# A nanobody against an acidic helix of YtxJ

The binder covers one face of a helix, with neighbouring loops and part of a strand, on the bacillithiol system redox-active protein YtxJ from Crocinitomicaceae. Glutamates run along this helix beside a hydrophobic patch of leucine, phenylalanine and valine. All structures and binding changes here are computational predictions, not observations.

Target sequence: MGLFSSKKNTNSNVNWIPLNSIEQLNELTEFSKEKPVVIFKHSTRCSISTMSKSRLDSNWVGTDEDAVMVYLDLIKYRDLSTQIASDFNIMHESPQILVIKNGVCTYSATHGNIDAKLVKAAL

Starting nanobody (VHH, 118 residues): QVQLVESGGGLVQAGGSLRLSCAASGSTFPFRFMGWYRQAPGKQRDFLAVIFLTGLQIYADSVKGRFTISRDNAKNTAYLQMNSLKVEDTAVYYCAAKEPGPRPPKYWGQGTQVTVSS

Predicted complex (target, then binder):
């Protein structure tokens, strides 16, 4: 993954917003009518999940104007993961990324299928 | 009938600060979110910031670190503190809000002019 400069290729950091309550999930779901909301569900105790997040961070080419980037800690907030599965009728996976537009999930991917370009294209 | 009225606009030198206010009346209080947008002449209206009841705040990249949104639910008012202003911040600034409930309408204010001179 290296380039010409060792690590300043990460000038475009993803501005992750932590999701930590059901009330915030409801607010973000409604806001998805204004701008796409991307929810990345991450298990901090899983190397596959950690690698997936690192690849997403490194390869993300969108901006805050394209989507709200939201992070869910699955170890801390199991109830939120259950609520997401119910709200969007999507089977829970870890790691998992969801694109929410107009209050519904329009794209999702799991595990090794999580790809920054595909997520960006789904906005 | 819901009305949003912006105030606090005006002329300011680059590097200066302004605080905008958006006072709401006739609403089912509190609003689910209150937000700020701007429109420069000949441009589309751009999102700047939104604040939710939970205190969650979302900012556009162009203003992050310089602008701060806040709300006072007792006064049914939102604020936009604008620091380190640049000439490119010159625009009409609009407040927007949504009431709680299913399918709430989005309300807009009339706008307030902000002009940043070099």
């Amino acid at each position: 993954m290296g380039l010409f400069s060792s690590k300043k290729n990460t000038n475009s950091n993803v501005n992750w917003i932590p999701l930590n309550s059901i009330e915030q999930l409801n607010e973000l779901t409604e806001f998805s009518k204004e701008k796409p909301v991307v929810i990345f569900k991450h298990s901090t105790r899983c190397s596959i999940s950690t690698m997936s997040k690192s690849r997403l961070d490194s390869n993300w080419v969108g901006t805050d104007e394209d989507a709200v980037m939201v992070y869910l800690d699955l170890i801390k907030y199991r109830d939120l993961s259950t609520q997401i599965a119910s709200d969007f009728n999507i089977m829970h996976e870890s790691p998992q990324i969801l694109v929410i537009k107009n209050g519904v999930c329009t794209y999702s991917a799991t595990h090794g299928n999580i790809d920054a370009k595909l997520v960006k294209a789904a906005l | 009938q819901v009305q949003l009225v912006e105030s606090g606009g005006g002329l300011v030198q680059a590097g200066g600060s302004l605080r905008l206010s958006c006072a709401a009346s006739g609403s089912t209080f509190p609003f689910r979110f209150m937000g700020w947008y701007r429109q420069a002449p000949g441009k589309q209206r751009d999102f700047l910031a939104v604040i939710f009841l939970t205190g969650l705040q979302i900012y556009a990249d162009s203003v992050k670190g310089r602008f701060t949104i806040s709300r006072d639910n007792a006064k049914n008012t939102a604020y936009l503190q604008m620091n380190s202003l640049k000439v490119e911040d010159t625009a009409v600034y609009y407040c927007a809000a949504k009431e709680p409930g299913p399918r709430p309408p989005k309300y807009w204010g009339q706008g307030t002019q902000v002009t940043v001179s070099s």

Numbering is sequential along each chain, not by an antibody scheme. At the start, binder F47, V50, F52 and I58 gather around target F31, and binder L56 rests on target L28. Binder L53 and T54, in CDR2, hydrogen-bond to target E27. Binder K98, K106 and K64 form salt bridges with target E30, E34 and D64, respectively. Each trial mutates the working design, meaning the best so far, and is compared with it.

## Trial 1: R32E, L56F, K98V

The predicted change in binding for R32E, L56F and K98V is a decrease, so the starting design stays. In CDR2, the larger F56 spreads from target L28 onto Q24 and E27. In CDR3, V98 gives up the salt bridge to target E30, a residue that CDR1 position 32 only grazes before and after.

The nanobody also shifts. Its I58 leaves target F31 as its F33 arrives there, its T54 loses the backbone hydrogen bond to target E27, and its D46 approaches the like-charged target E65. Any of these could contribute.

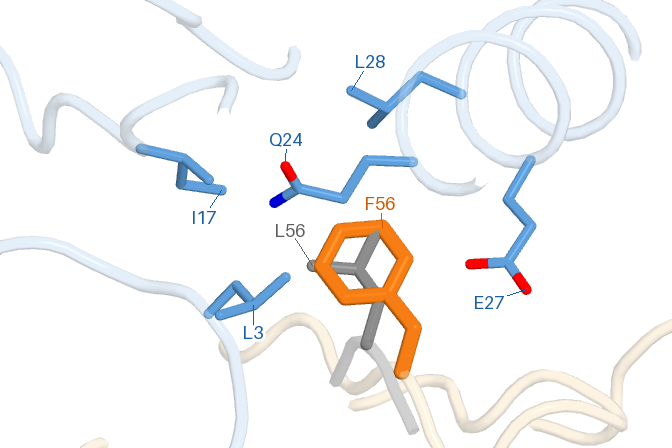
Binder L56F, with the old side chain in gray and the new in orange, near target Q24, E27 and L28 in blue. Only one of the repeated predictions is pictured each time, with dashes for its possible hydrogen bonds; the text goes by what most predictions agree on, which may be fewer bonds.

## Trial 2: T54Y

Introduced alone, T54Y is predicted to impair binding severely, and it is dropped. The threonine sits against target E23, Q24 and E27, hydrogen-bonding to E27 through backbone and side chain. The tyrosine variant cannot be placed reliably on the target. Tyrosine has a hydroxyl too, but its ring probably holds that group too far out and crowds the helix.

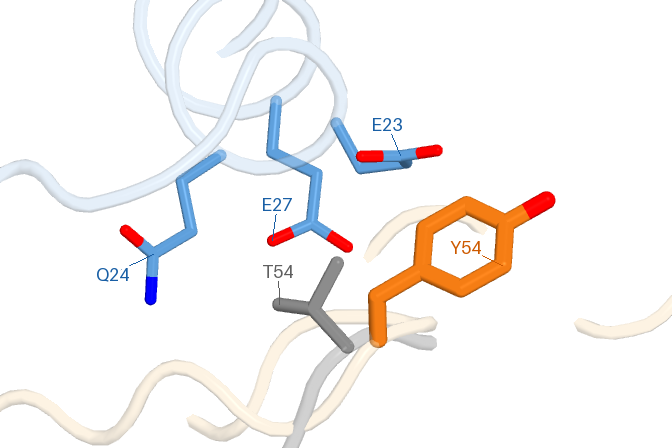
Binder T54Y beside target E23, Q24 and E27.

## Trial 3: R32F, T54R, P104L

Given R32F, T54R and P104L, the variant is expected to fall far short of the working design in binding, and it is set aside. No dependable complex emerges. Beforehand, binder R32 only brushes target E30 and binder P104 has no lasting contact, so suspicion falls on position 54, though it is not isolated. Arginine complements the nearby glutamates in charge, but is a poor substitute for a short hydroxyl side chain.

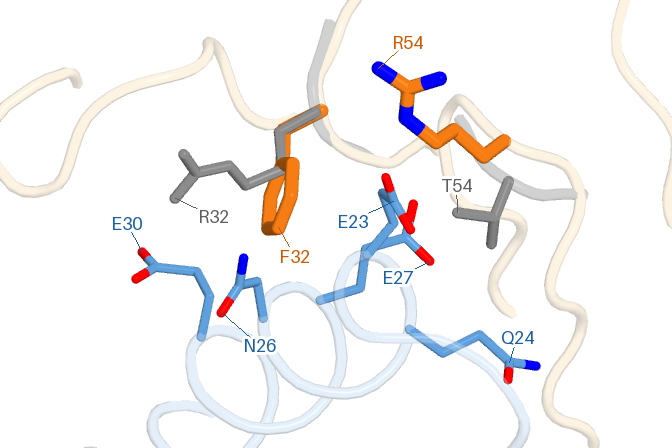
Binder T54R and R32F with target E23, Q24, E27 and E30.

## Trial 4: R32W, T54R, Y59F

For R32W, T54R and Y59F, the computed change in binding is a large decrease, and none is kept. Again the binding geometry is uncertain. Binder R32 and Y59 make only glancing contact with target E30 and D64, respectively, whereas binder T54 is closely engaged with target E27. The recurring T54R is the likeliest cause.

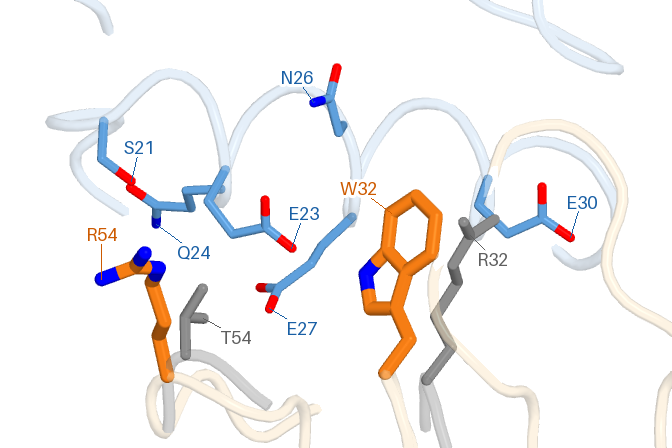
Binder T54R and R32W near target E23, Q24, E27 and E30.

## Trial 5: T54R, Y59F, K98R

Together, T54R, Y59F and K98R greatly impair modelled binding, leaving the working design unchanged. Arginine could in principle preserve the salt bridge from binder position 98 to target E30, but there is no trustworthy structure in which to check. Every T54R variant has now fared as T54Y does, which suggests that position 54 tolerates little bulk.

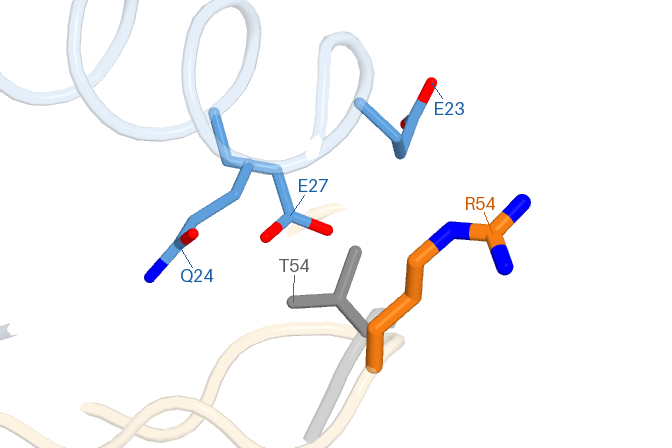
Binder T54R alongside target E23, Q24 and E27.

## Trial 6: F33H

With F33H, the variant is expected to bind less well than the working design, so phenylalanine stays. Neither side chain at this CDR1 position touches the target consistently, and the contacts do not explain the loss.

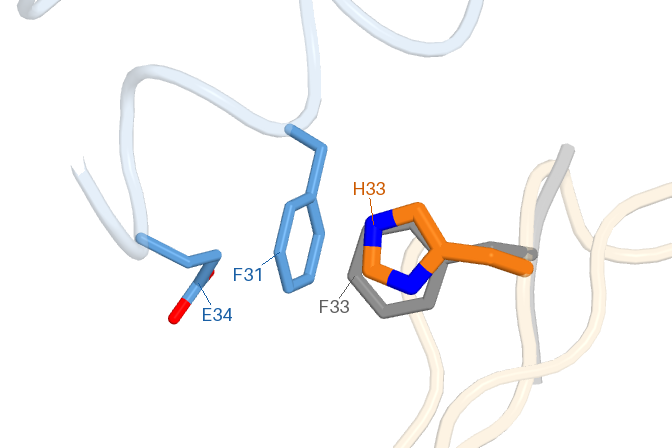
Binder F33H with target F31 and E34.

## Trial 7: Y59F, K98I, K106R

The predicted change in binding for Y59F, K98I and K106R is essentially none, and they are not carried forward. Binder R106 keeps the salt bridge to target E34, as another long cation might. Binder F59 loses a marginal contact with target D64, and binder I98 merely skims target E30 where lysine formed a salt bridge. That bridge therefore looks dispensable, unless the other mutations compensate for it.

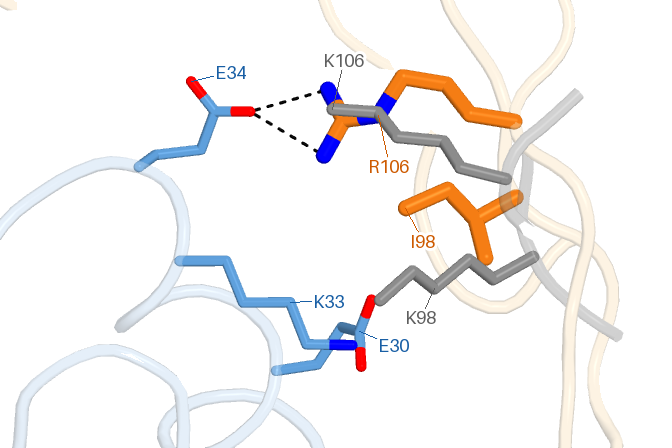
Binder K98I and K106R near target E30, K33 and E34.

## Trial 8: I58M

On its own, I58M is predicted to weaken binding sharply, and it is rejected. This CDR2 isoleucine lies against target F31 and V68, spanning helix and strand. With methionine, the nanobody finds no well-defined placement. Both residues are hydrophobic and similar in size, so the patch probably favors the branched, less flexible shape of isoleucine.

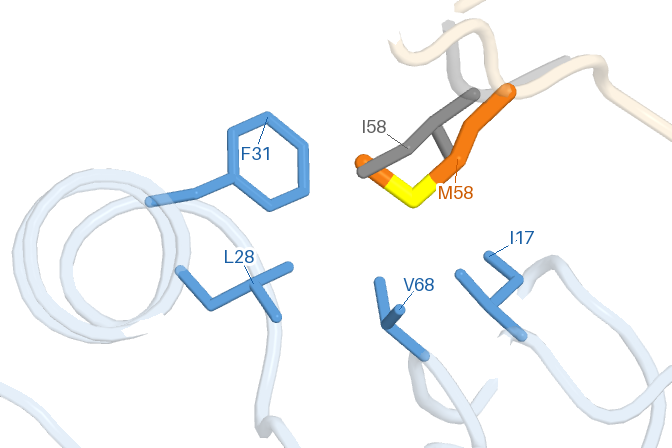
Binder I58M among target I17, L28, F31 and V68.

## Trial 9: R32E, F33R, L53A

Given R32E, F33R and L53A, the variant is expected to surpass the working design in binding, and it takes over that role. Where binder F33 had no stable partner, R33 lies against target F31 and forms a salt bridge with target E34. Arginine suits this boundary, since its long side chain can cover a ring while its charged tip meets a carboxylate.

Binder E32 only brushes target E27 and E30, and binder position 53 goes from a backbone hydrogen bond with target E27 to a faint contact. F33R is the most plausible source of the gain, although it is not tested alone.

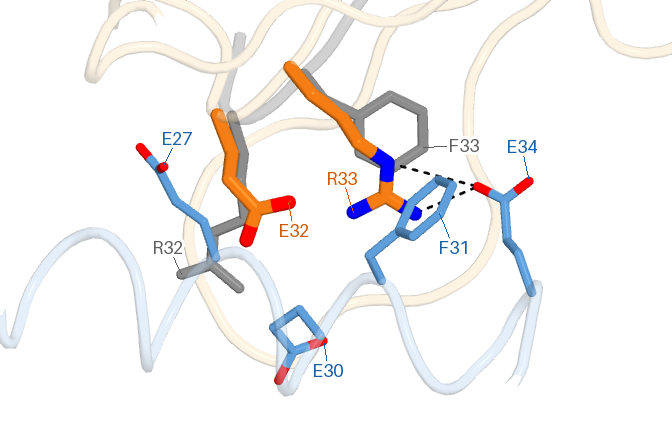
Binder F33R and R32E with target E27, E30, F31 and E34.

## Trial 10: T54S

For T54S, the computed change in binding is an increase, and serine joins the working design. It retains the backbone and side-chain hydrogen bonds to target E27 and still rests on target E23, while the packing against target Q24 and E27 goes. Removing the methyl group may let the hydroxyl settle more comfortably. Alongside the tyrosine and arginine variants, this points to a site for a small hydrogen-bond donor.

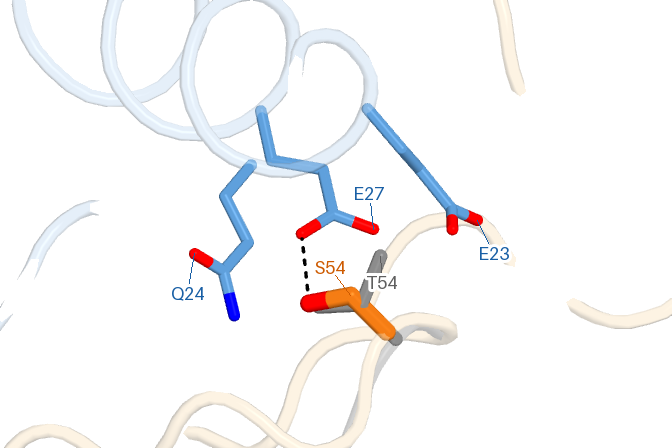
Binder T54S beside target E23, Q24 and E27.

## Trial 11: V50W, F52I, I58W

Introducing V50W, F52I and I58W severely impairs predicted binding, and all are discarded. The original CDR2 residues each touch target F31, with binder F52 also reaching target E27 and binder I58 reaching target V68. The variant has no reliable docking geometry. The tryptophans may overfill this cluster while F52I removes an aromatic face, but their effects cannot be separated.

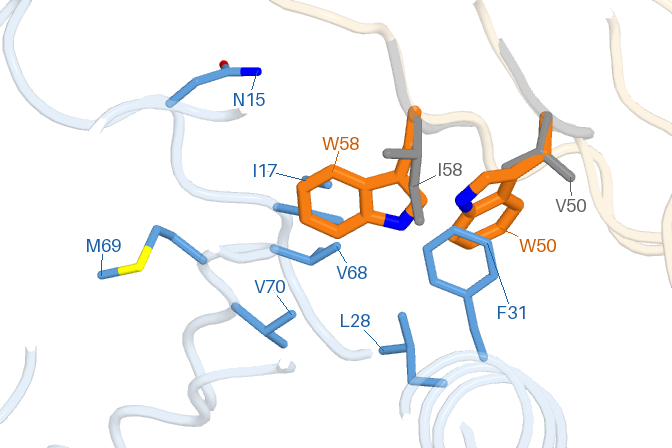
Binder I58W and V50W, with the variant laid onto the earlier design's pose, near target I17, L28, F31 and V68.

## Trial 12: A53L, Y59K, P105E

With A53L, Y59K and P105E, the variant is expected to bind better than the working design, and all are carried forward. Binder position 53 returns to leucine. Its backbone hydrogen bond to target E27, already recovered with alanine by this stage, persists. Neither K59 in CDR2 nor E105 in CDR3 holds a steady target contact.

Elsewhere, binder D61 gains a backbone hydrogen bond to target D64, while binder K64 loses its salt bridge to that aspartate. These contacts give no clear reason for the improvement.

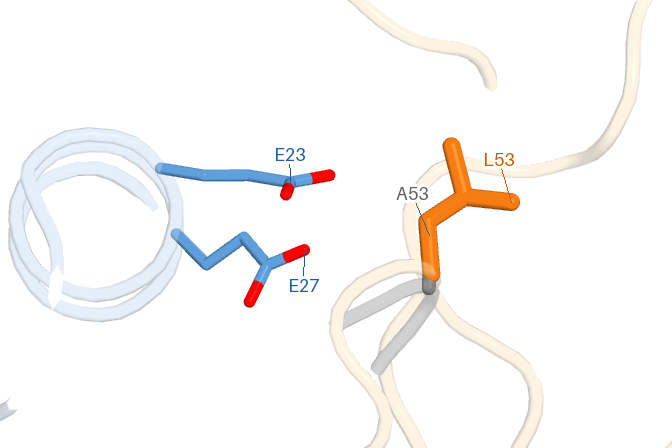
Binder A53L near target E23 and E27.

## Trial 13: E32D, L56G, G101D

The modelled change in binding for E32D, L56G and G101D is a large decrease, so the working design stands. In that design, binder L56 covers target Q24 and L28, while binder E32 leans on target E30 and binder G101 just reaches it. The variant yields no credible complex. Glycine at 56 removes a hydrophobic side chain, and aspartate at 101 may be repelled by target E30. Either could matter, as could shortening binder residue 32.

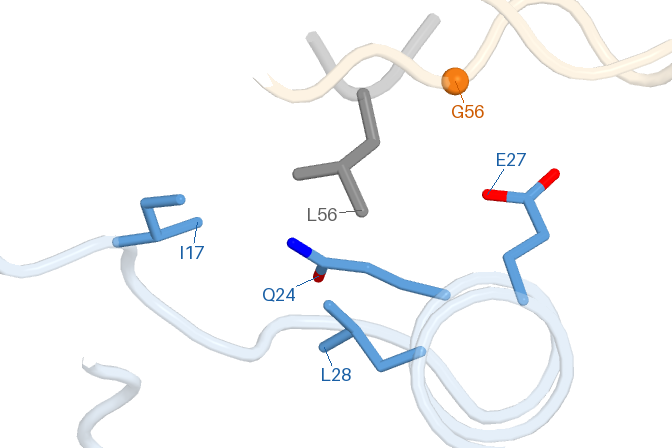
Binder L56G with target I17, Q24, E27 and L28.

## Trial 14: V50A, F52L, G101I

In combination, V50A, F52L and G101I are predicted to impair binding greatly, and they are not adopted. Binder V50 and F52 normally sit against target F31, and the variant's placement is too uncertain to assign new contacts. Smaller side chains may leave that ring poorly covered, although added bulk at binder position 101, near target E30, could also interfere.

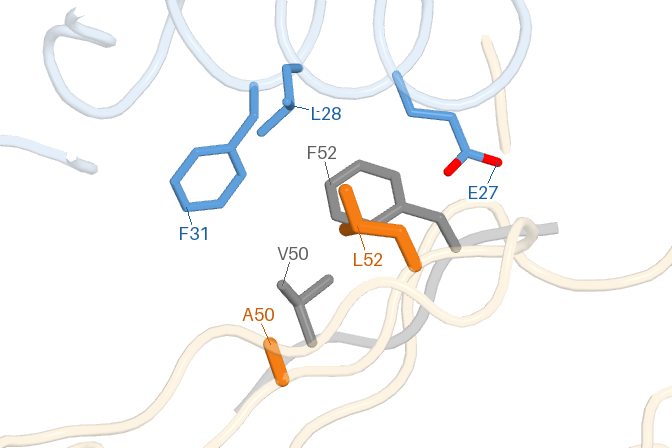
Binder F52L and V50A beside target E27, L28 and F31.

## Trial 15: F52Y

Given F52Y, the variant is expected to bind far less well than the working design, and phenylalanine is retained. The tyrosine still contacts target E27 and F31, and adds hydrogen bonds to target E30 and the backbone of target E27. However, the nanobody moves. Binder L53 and D61 lose their backbone hydrogen bonds to target E27 and D64, respectively, and binder K106 loses its packing against target E34. Accommodating the hydroxyl seems to cost more across the interface than it gains locally.

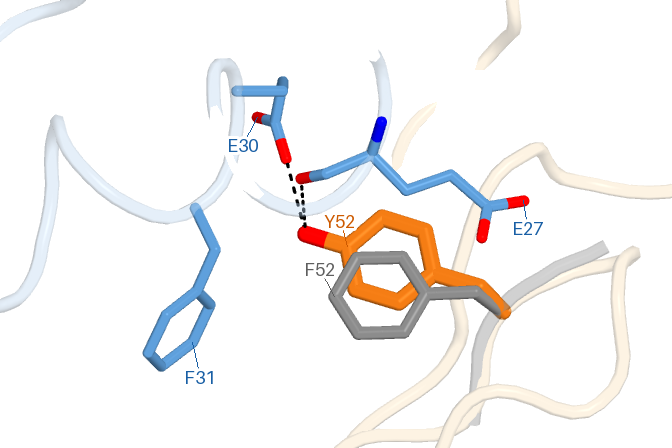
Binder F52Y with target E27, E30 and F31.

## The final design

The best design is the one from trial 12. It differs from the start by R32E, F33R, T54S, Y59K and P105E, and is predicted to bind far better, with a confidently modelled interface.

Final sequence: QVQLVESGGGLVQAGGSLRLSCAASGSTFPFERMGWYRQAPGKQRDFLAVIFLSGLQIKADSVKGRFTISRDNAKNTAYLQMNSLKVEDTAVYYCAAKEPGPRPEKYWGQGTQVTVSS

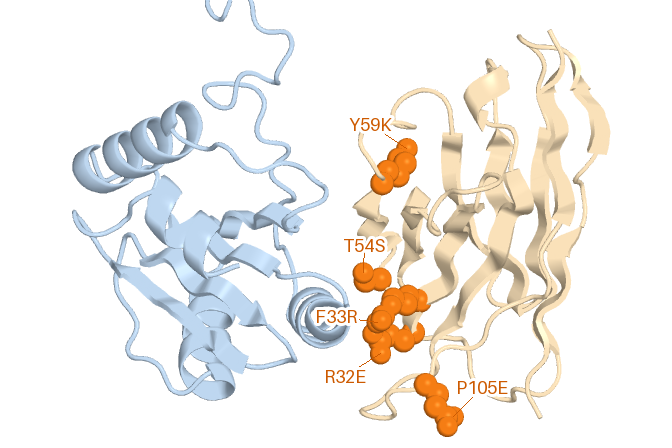
The whole final complex, with the target in pale blue, the binder in pale orange and side chains that differ from the start as orange spheres.

## What this target wants from a binder

The predictions favor a closely fitted hydrophobic centre, with binder V50, F52 and I58 around target F31 and binder L56 on target Q24 and L28. Position 52 does best with an unsubstituted phenyl ring and position 58 with branched isoleucine, since even the conservative F52Y and I58M are costly. Combinations that enlarge or shrink this centre also fare poorly.

Along the acidic helix, they favor a small hydroxyl side chain at binder position 54, preferably serine, with the backbone of positions 53 and 54 also holding target E27. Long cations at binder positions 33 and 106 pair with target E34, which also receives a hydrogen bond from binder framework Y37. The salt bridge from binder position 98 appears less important. The changes to avoid are bulk at position 54, even with a complementary charge, and added polar contacts that displace the hydrophobic centre.